The target was the YolD-like protein from Paenibacillus.

Target sequence: MWHSRFILPEHRESMLRQEKENRRKKLPVLDEQEKEDIGQKLAMSLKLGREVTIRIFGEFEDRTLTGIVTQMDQQTRQAKISIDLDDWERVPFSLILGVDEG

Starting binder sequence: SAWALIRRIIDAYGRNRDVIDSLIAEGNEAVEEAEAEFLALLEEFLRRNPEPRDGVSPEDERLAERVSDAFTNLLLAPFGHFLNNQ

Folding the sequences together gives this model.
């Protein structure tokens, strides 16, 4: 009985770990045109104070963030995105998959 | 309007100035050149338009567009290969 319990839970956990690992994504490689488009749209958001929706890489699920770019920090390679008056988030440039205007 | 754009750019430059200055202090010539071009164009616009107005001449609208383009080049000068694509 104890061998059954030991084997069954460990086997279940191993299968779940393998299934999760199988779904792990890799960071896509963007071409030069896509990189230029992202840069121009981030700069446009910063210059004009216009909201953009930023697609951000996630190993298991991508996410989006909607806001106005307030800083492009080339030392830390991050964009600062204002979501609300006192709410902001920094996003590494390397994780940005695309930017949509309006 | 041209003045609304210039005002936003001045504010944006202020928010990004510490980073720009640090990159120049580290010897980033592309950023230094881009900043010099931007500031020269901005100064010319402000010399020609010392007070905010609802409209400017077509020539000064084009100058404001050149200021905007130079500012974009300044923001993007250090990017090289850092935008995503790792």
């Amino acid at each position: 009985m104890w061998h059954s319990r030991f084997i069954l839970p460990e086997h279940r956990e191993s299968m779940l770990r393998q299934e999760k690992e199988n779904r792990r994504k890799k960071l896509p490689v963007l071409d030069e045109q896509e990189k230029e488009d992202i840069g121009q749209k981030l700069a446009m958001s910063l210059k004009l104070g216009r909201e953009v929706t930023i697609r951000i890489f996630g190993e298991f699920e991508d996410r989006t963030l909607t806001g106005i770019v307030t800083q492009m920090d080339q030392q830390t390679r991050q964009a600062k995105i204002s979501i609300d008056l006192d709410d902001w988030e920094r996003v590494p440039f390397s994780l940005i998959l695309g930017v949509d205007e309006g | 309007s041209a003045w609304a754009l210039i005002r936003r750019i001045i504010d944006a430059y202020g928010r990004n100035r510490d980073v720009i200055d640090s990159l120049i202090a580290e010897g980033n010539e592309a950023v230094e050149e881009a900043e010099a071009e931007f500031l020269a164009l901005l100064e010319e616009f402000l010399r020609r338009n010392p007070e905010p107005r609802d409209g400017v001449s077509p020539e000064d609208e084009r100058l404001a567009e050149r200021v905007s383009d130079a500012f974009t080049n300044l923001l993007l000068a250090p990017f090289g290969h850092f935008l995503n694509n790792q």

Every structure and outcome here was computed, not measured in an experiment.

The first variant put valine in place of Leu5 and glutamine in place of Arg15, both in the binder's first helix, and it ranked lower than its parent, the starting design. Val5 settled against the target's Leu48, which leucine had only grazed. However, Arg15 had hydrogen-bonded to the backbone of target Thr70, and the shorter glutamine merely brushed that strand. The lost bond may have outweighed the added packing.

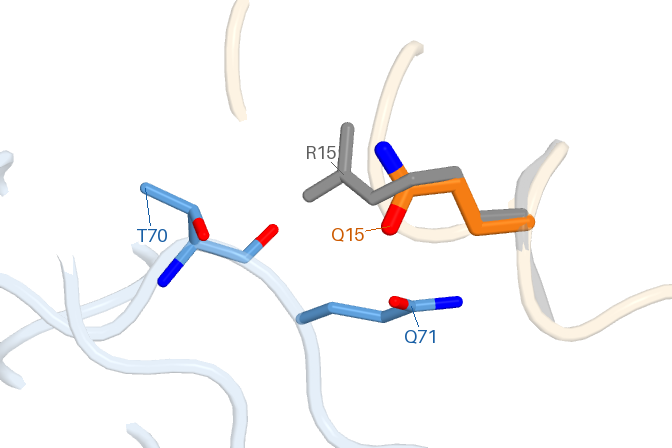
Glutamine (orange) in place of Arg15 (gray) near the target's Thr70 and Gln71 (blue), with the old binder laid onto the new pose. In every panel, a dashed line is a polar contact in that particular model; some don't hold up in repeat predictions, and the text doesn't count them.

Leucine in place of Arg15, together with tyrosine in place of Phe71 in the third helix, was predicted to destabilize the complex greatly. The variant could not be placed reliably on the target, so only the parent's contacts offered clues. A leucine side chain cannot hydrogen-bond to target Thr70, and tyrosine added a polar hydroxyl to a ring that had rested on the target's Leu46 and Lys47. Either could have contributed.

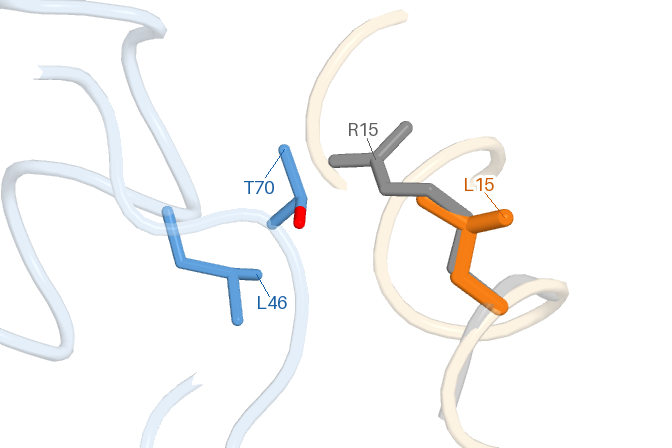
Leucine in place of Arg15 near target Leu46 and Thr70, with the variant laid onto the parent's pose.

With alanine in place of Glu33 and tyrosine in place of Glu35, the modelled interaction got stronger, and this variant became the parent. Both positions lay in the binder's second helix and made no consistent contact with the target, before or after. Elsewhere, binder Phe79 gained packing against target Ile38, and binder Phe82 formed a backbone-to-backbone hydrogen bond with target Ser94, while some packing on target Gln74 disappeared. The effect was presumably indirect.

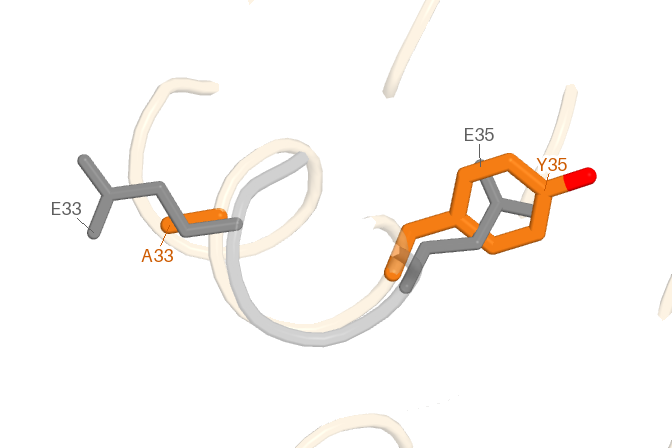
Alanine in place of Glu33 and tyrosine in place of Glu35, with no target residue close enough to draw.

Valine in place of Phe71 and phenylalanine in place of Asn84, both in the third helix, were together predicted to be strongly deleterious. No dependable arrangement of the complex emerged. In the parent, Asn84 had only skimmed target Ser94, whereas Phe71 had covered target Leu46 and Lys47. A small, branched valine probably could not fill the ring's space, although the bulky newcomer at position 84 may have shared the blame.

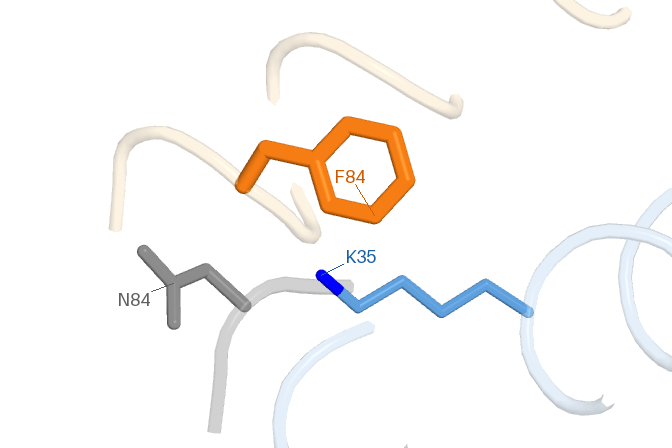
Phenylalanine in place of Asn84 near target Lys35, with the variant laid onto the parent's pose.

A variant with alanine in place of Leu76 and glutamate in place of Asn85 ranked higher and was carried forward. Asn85 had hardly met the target, but Glu85 lay against target Arg77 and formed a salt bridge with it. Ala76 gave up most of leucine's contact with target Gly39 and Gln40. The binder also shifted, bringing its Asn16 and Val19 against target Met72. The new charge pair was a plausible source of the gain, though it was not tested alone.

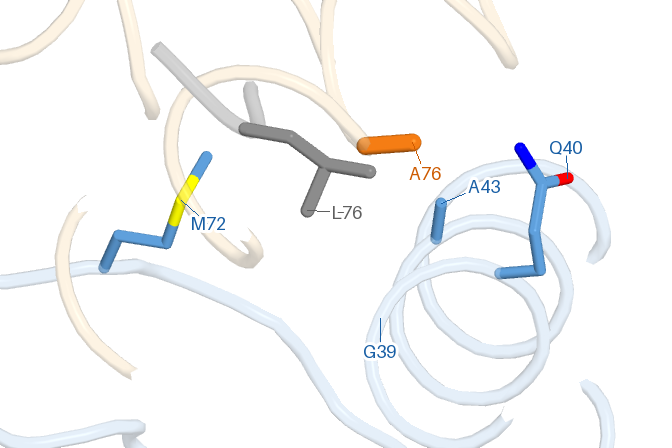
Alanine in place of Leu76, with target Gly39, Gln40, Ala43 and Met72.

The modelled interaction became much weaker with glutamine in place of Glu26 and asparagine in place of Glu85. In the binder's first helix, Glu26 had hydrogen-bonded to target Gln74, while glutamine only grazed target Gln75. Asn85, being shorter and uncharged, lost the salt bridge to target Arg77. The result suggested that at least one of these carboxylates mattered, and the parent kept both.

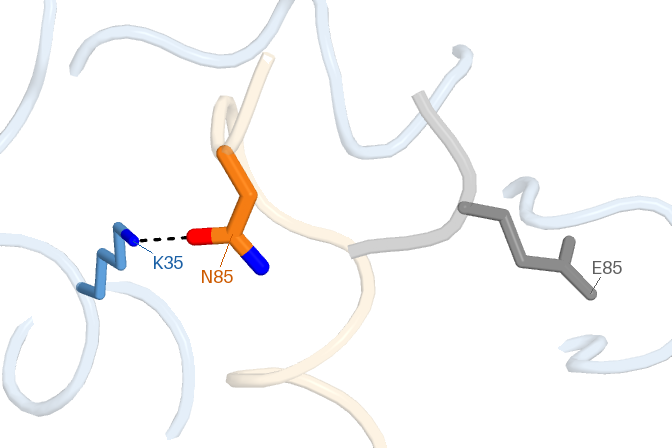
Asparagine in place of Glu85 near target Lys35, with the old binder laid onto the new pose.

Glutamine in place of Glu26 was then paired with leucine in place of Ala76, a combination predicted to destabilize the complex. Leu76 regained its packing against target Gly39 and Gln40, but binder position 26 again lost its hydrogen bond to target Gln74. Binder Ser22 also moved its hydrogen bond from that residue to target Gln75. Poorer polar contact with the target's Gln74 was a likely cost, since a neutral amide generally accepts hydrogen bonds less strongly than a carboxylate.

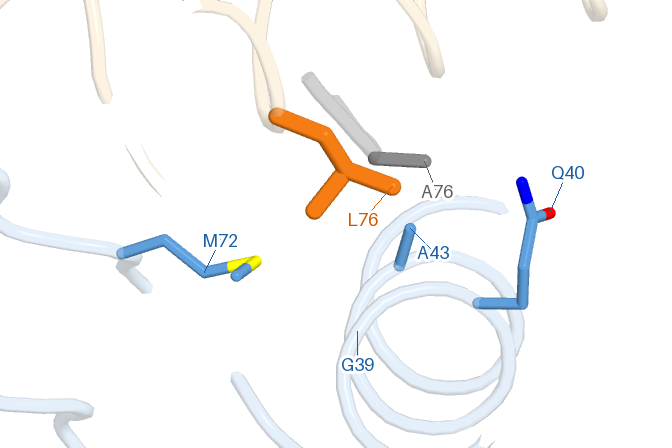
Leucine in place of Ala76, with target Gly39, Gln40, Ala43 and Met72.

Leucine in place of Val19, combined with tyrosine in place of Leu83, ranked far lower than the parent. The binder's position on the target became uncertain. Its Val19 had fitted against target Met72 and Gln74, and its Leu83, late in the third helix, against target Lys35, Ile38 and Phe93. Both replacements enlarged side chains that were already well seated, so crowding was one possible cause, and tyrosine's hydroxyl on a largely nonpolar patch was another.

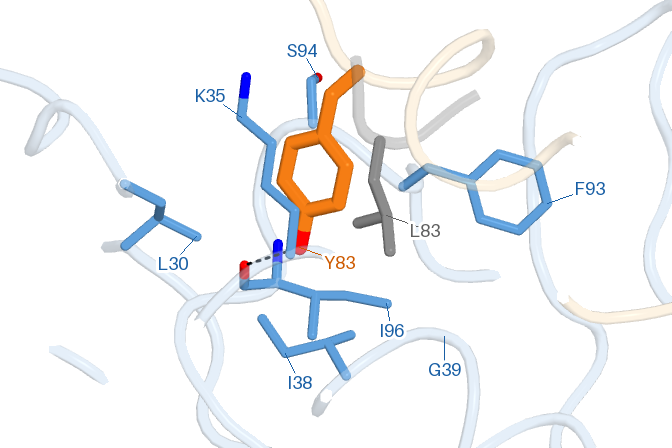
Tyrosine in place of Leu83 among target residues including Lys35, Ile38, Phe93 and Ile96.

Arginine in place of Glu32, made alone, was predicted to be beneficial and passed into the parent. Neither side chain at this second-helix position kept up any contact with the target. Binder Phe82 gained packing on target Met72, and binder Asn16 lost packing on target Gln71, but these changes did not clearly explain the result. Reversing a surface charge may have acted through the binder's own fold or its overall electrostatics.

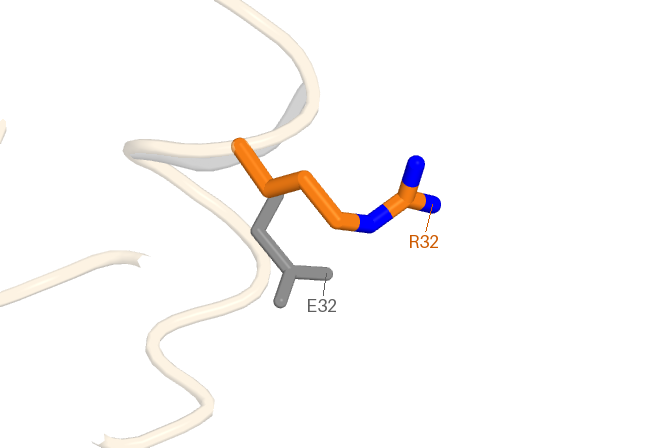
Arginine in place of Glu32, with no target residue near enough to show.

Tyrosine in place of Ser68 and methionine in place of Ala76 were jointly predicted to destabilize the complex severely. The prediction settled on no trustworthy binding geometry. In the parent's third helix, Ser68 had hydrogen-bonded to target Lys47, and Ala76 had lightly touched target Gly39, Gln40 and Ala43. Enlarging both small residues at once may have kept the binder from lying close to that target helix.

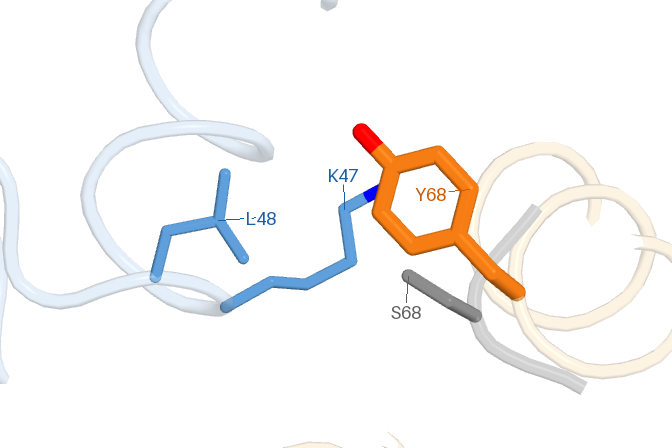
Tyrosine in place of Ser68 beside target Lys47 and Leu48.

Glutamate in place of both Asn73 and Ala76 made the modelled interaction far weaker. Here too, the placement was too uncertain for new contacts to be read. Both original residues had sat at the fringe of the interface near target Gln40, with little contact to lose. Two negative charges about a helical turn apart may have repelled each other or been costly to shield from water.

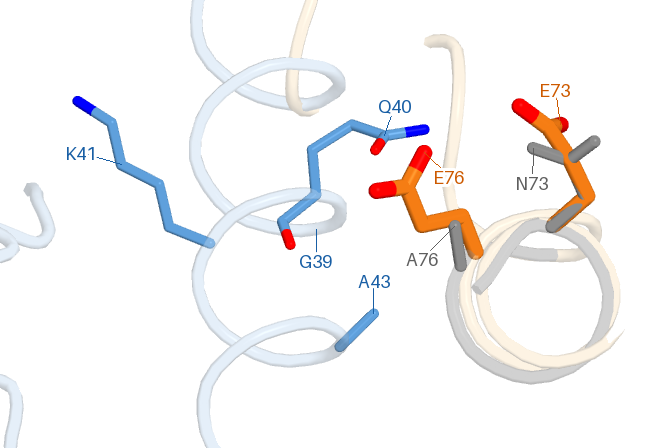
Glutamate in place of Asn73 and Ala76 near target Gly39, Gln40, Lys41 and Ala43, with the variant laid onto the parent's pose.

Leucine in place of Ala76, this time with valine in place of Pro78, was predicted to stabilize the complex, and both were kept. Leu76 rested on target Gln40, while Val78 lay against target Met72 just as proline had. Binder Phe71 gained packing on target Leu46, amid other small gains and losses. Proline lacks the backbone amide hydrogen that a helix needs, so valine may have made the third helix more regular, although the pairing left each replacement's share unknown.

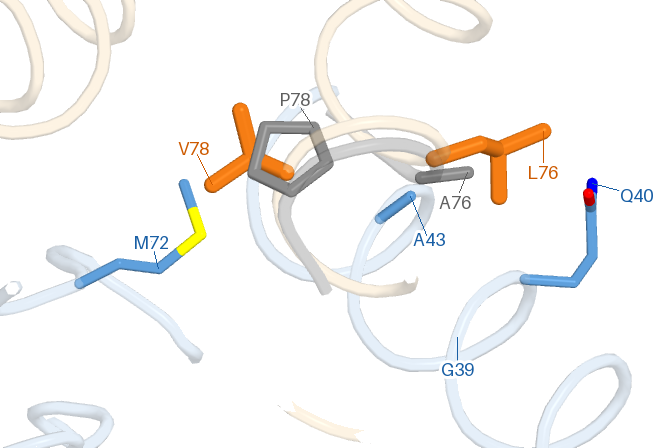
Leucine in place of Ala76 and valine in place of Pro78, with target Gly39, Gln40, Ala43 and Met72.

Against this parent, a variant with tyrosine in place of both Leu76 and Phe79 ranked much lower. Phe79 had occupied a hydrophobic patch formed by the target's Leu42, Ala43, Leu46, Met72 and Phe93. Tyr79 instead hydrogen-bonded to the backbone of target Lys35 and left Ala43, Leu46 and Met72 of that patch behind. Tyr76 moved onto target Glu36 and Gly39. The hydroxyl at position 79 may have found a partner at the expense of the ring's fit.

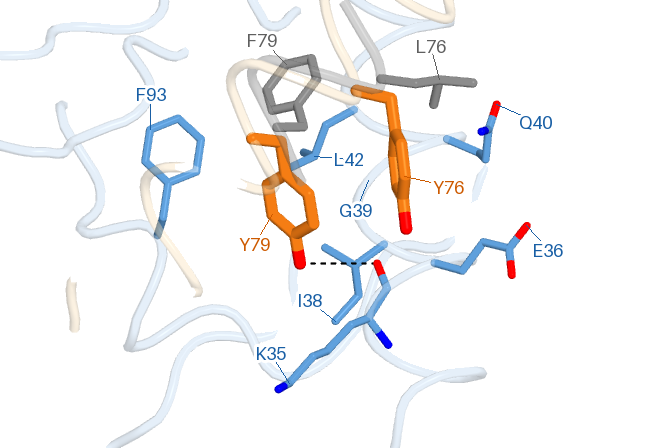
Tyrosine in place of Phe79 and Leu76, with target residues including Lys35, Glu36, Gly39, Leu42 and Phe93.

Tryptophan in place of Val19 with serine in place of Phe82 was predicted to be highly deleterious. Trp19 kept valine's contacts with target Met72 and Gln74 and also reached target Phe93. Ser82 touched Phe93 too, but lost the old ring's packing on target Gln74 and Arg77. The binder's Asn16 and Glu26 also lost hydrogen bonds to target Thr70 and Gln74, respectively. Extra bulk on one helix apparently did not substitute for a ring removed from the other.

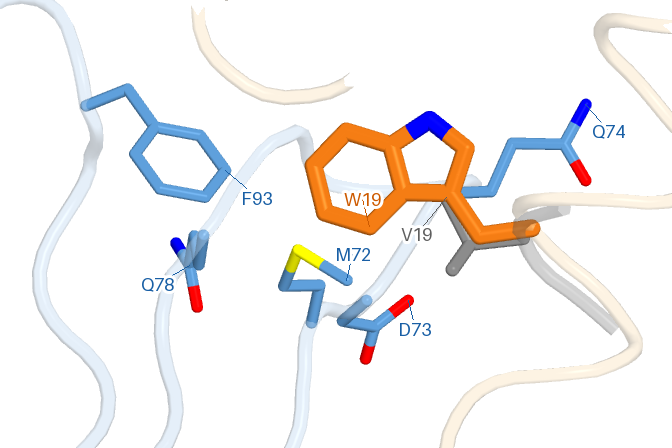
Tryptophan in place of Val19, with target residues including Met72, Gln74 and Phe93.

With tyrosine in place of Phe71 and glutamine in place of Leu83, the modelled interaction weakened sharply. Tyr71 still lay on target Leu46 and Lys47. Gln83 hydrogen-bonded to the backbone of target Lys35 but no longer packed against target Ile38, and binder Glu85 lost its packing on target Arg77. Trading nonpolar contact for a hydrogen bond seemed a poor exchange, though a cost from the tyrosine could not be excluded.

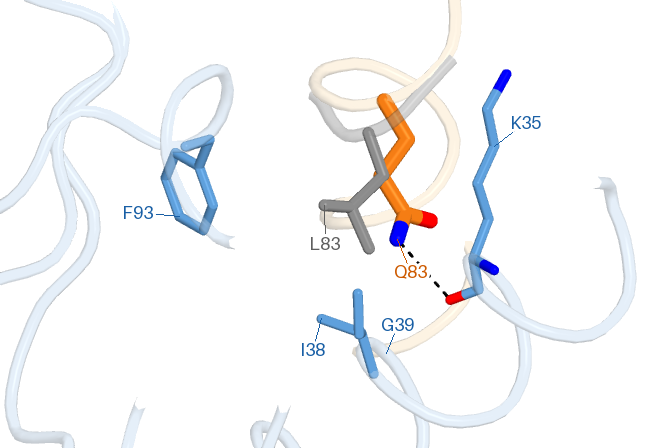
Glutamine in place of Leu83, with target Lys35, Ile38, Gly39 and Phe93.

On its own, aspartate in place of Leu76 was predicted to be neutral, and the parent stayed unchanged. Leucine had leaned on target Gln40, whereas aspartate only skimmed target Gly39, Gln40 and Ala43. That such different side chains fared alike suggested that this packing contributed little, and that the partner replacements may have driven several earlier results involving position 76.

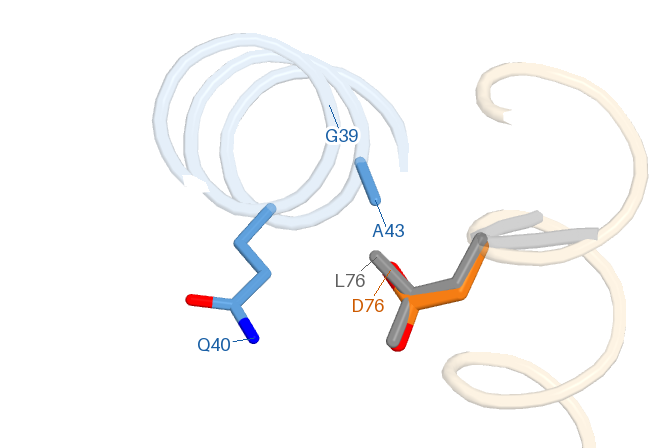
Aspartate in place of Leu76 near target Gly39, Gln40 and Ala43.

A variant carrying tyrosine in place of Ser68 and asparagine in place of His81 ranked lower. Tyr68 preserved the hydrogen bond to target Lys47 and added packing on that residue and target Leu48. Binder position 81 stayed at the margin near target Gln74, while binder Leu83 lost its packing on target Lys35. The local contacts did not account for the decline, though tyrosine at position 68 had now appeared in two unfavorable pairs.

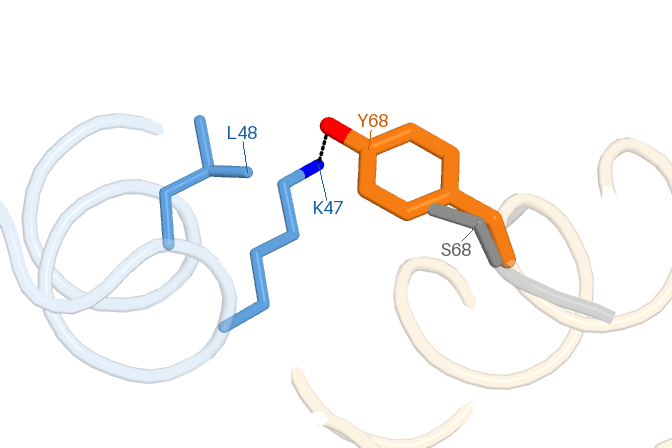
Tyrosine in place of Ser68, with target Lys47 and Leu48.

Leucine in place of Ala12 together with phenylalanine in place of Leu83 was predicted to be deleterious. Both new side chains touched more of the target: Leu12 packed against its Leu46 and Lys47, and Phe83 extended to its Leu42, Phe93 and Ile96. However, binder Arg8 lost its packing on target Lys47 and Leu48, and its hydrogen bond moved from the backbone of the latter to that of the former. Added bulk may have disturbed contacts worth more than those it created.

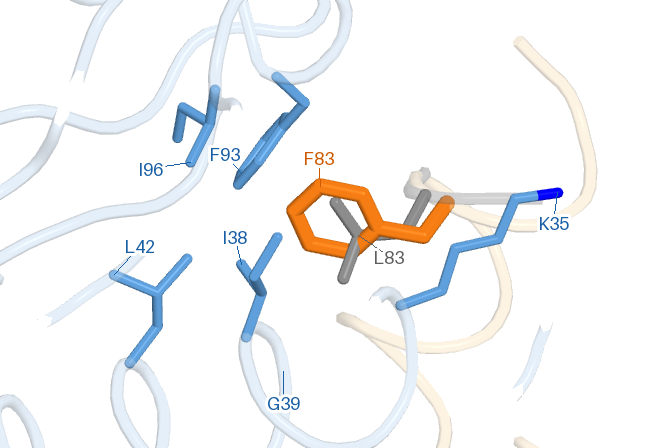
Phenylalanine in place of Leu83, with target residues including Lys35, Ile38, Leu42, Phe93 and Ile96.

Isoleucine in place of Val78 left the modelled interaction essentially unchanged, so valine was retained. Each of these branched, nonpolar side chains lay against target Met72, and the extra carbon found no new partner.

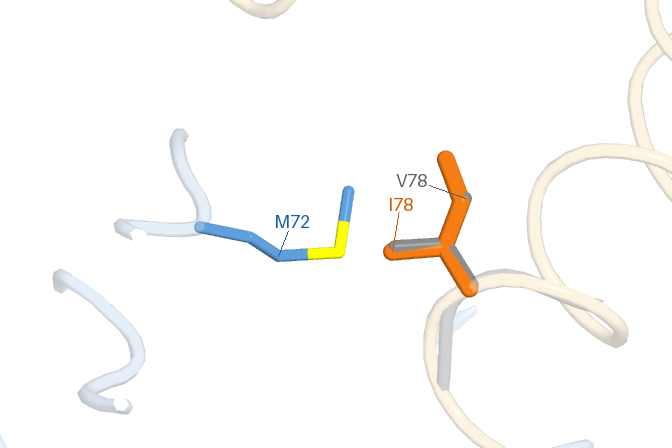
Isoleucine in place of Val78 beside target Met72.

The best design was therefore the parent that arose when Leu76 was restored and Val78 introduced. It ranked far higher than the starting binder, and its interface was predicted with confidence. It carried arginine in place of Glu32, alanine in place of Glu33, tyrosine in place of Glu35, valine in place of Pro78 and glutamate in place of Asn85.

Final binder sequence: SAWALIRRIIDAYGRNRDVIDSLIAEGNEAVRAAYAEFLALLEEFLRRNPEPRDGVSPEDERLAERVSDAFTNLLLAVFGHFLNEQ

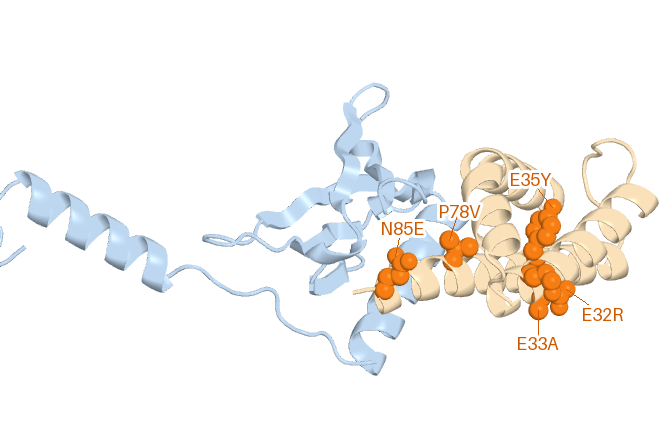
The whole final complex, with the target in pale blue, the binder in pale orange and side chains that differ from the start as orange spheres.

Overall, the predictions favored a binder with a nonpolar face along its third helix. Phe79 sat at the center, on the target's Leu42, Ala43, Leu46, Met72 and Phe93. To one side, binder Phe71 and Leu75 covered the area around target Leu46. To the other, binder Phe82 met target Gln74, Arg77 and Phe93, and binder Leu83 met target Lys35 and Ile38. Valine or isoleucine suited binder position 78 against target Met72, while position 76 accepted either leucine or aspartate.

Around that core, the predictions favored polar side chains with specific partners. The binder's Arg8, Arg15 and Asn16 hydrogen-bonded to the target's backbone, its Ser68 and Thr72 to target Lys47, and its Glu26 to target Gln74, while its Glu85 paired with target Arg77. A less acidic second helix was also preferred, though the replaced positions lay away from the interface.

The predictions disfavored variants that made the binder's Phe71, Phe79, Phe82 or Leu83 smaller or more polar, removed its Arg15, Glu26 or Glu85, put glutamate at both 73 and 76, or added bulk at 12, 19, 68 or 83. These warnings all came from paired replacements, so they were firmer for the combinations than for any single position. Keeping the closely fitted nonpolar face and its polar rim generally fared better than seeking more contact with larger side chains.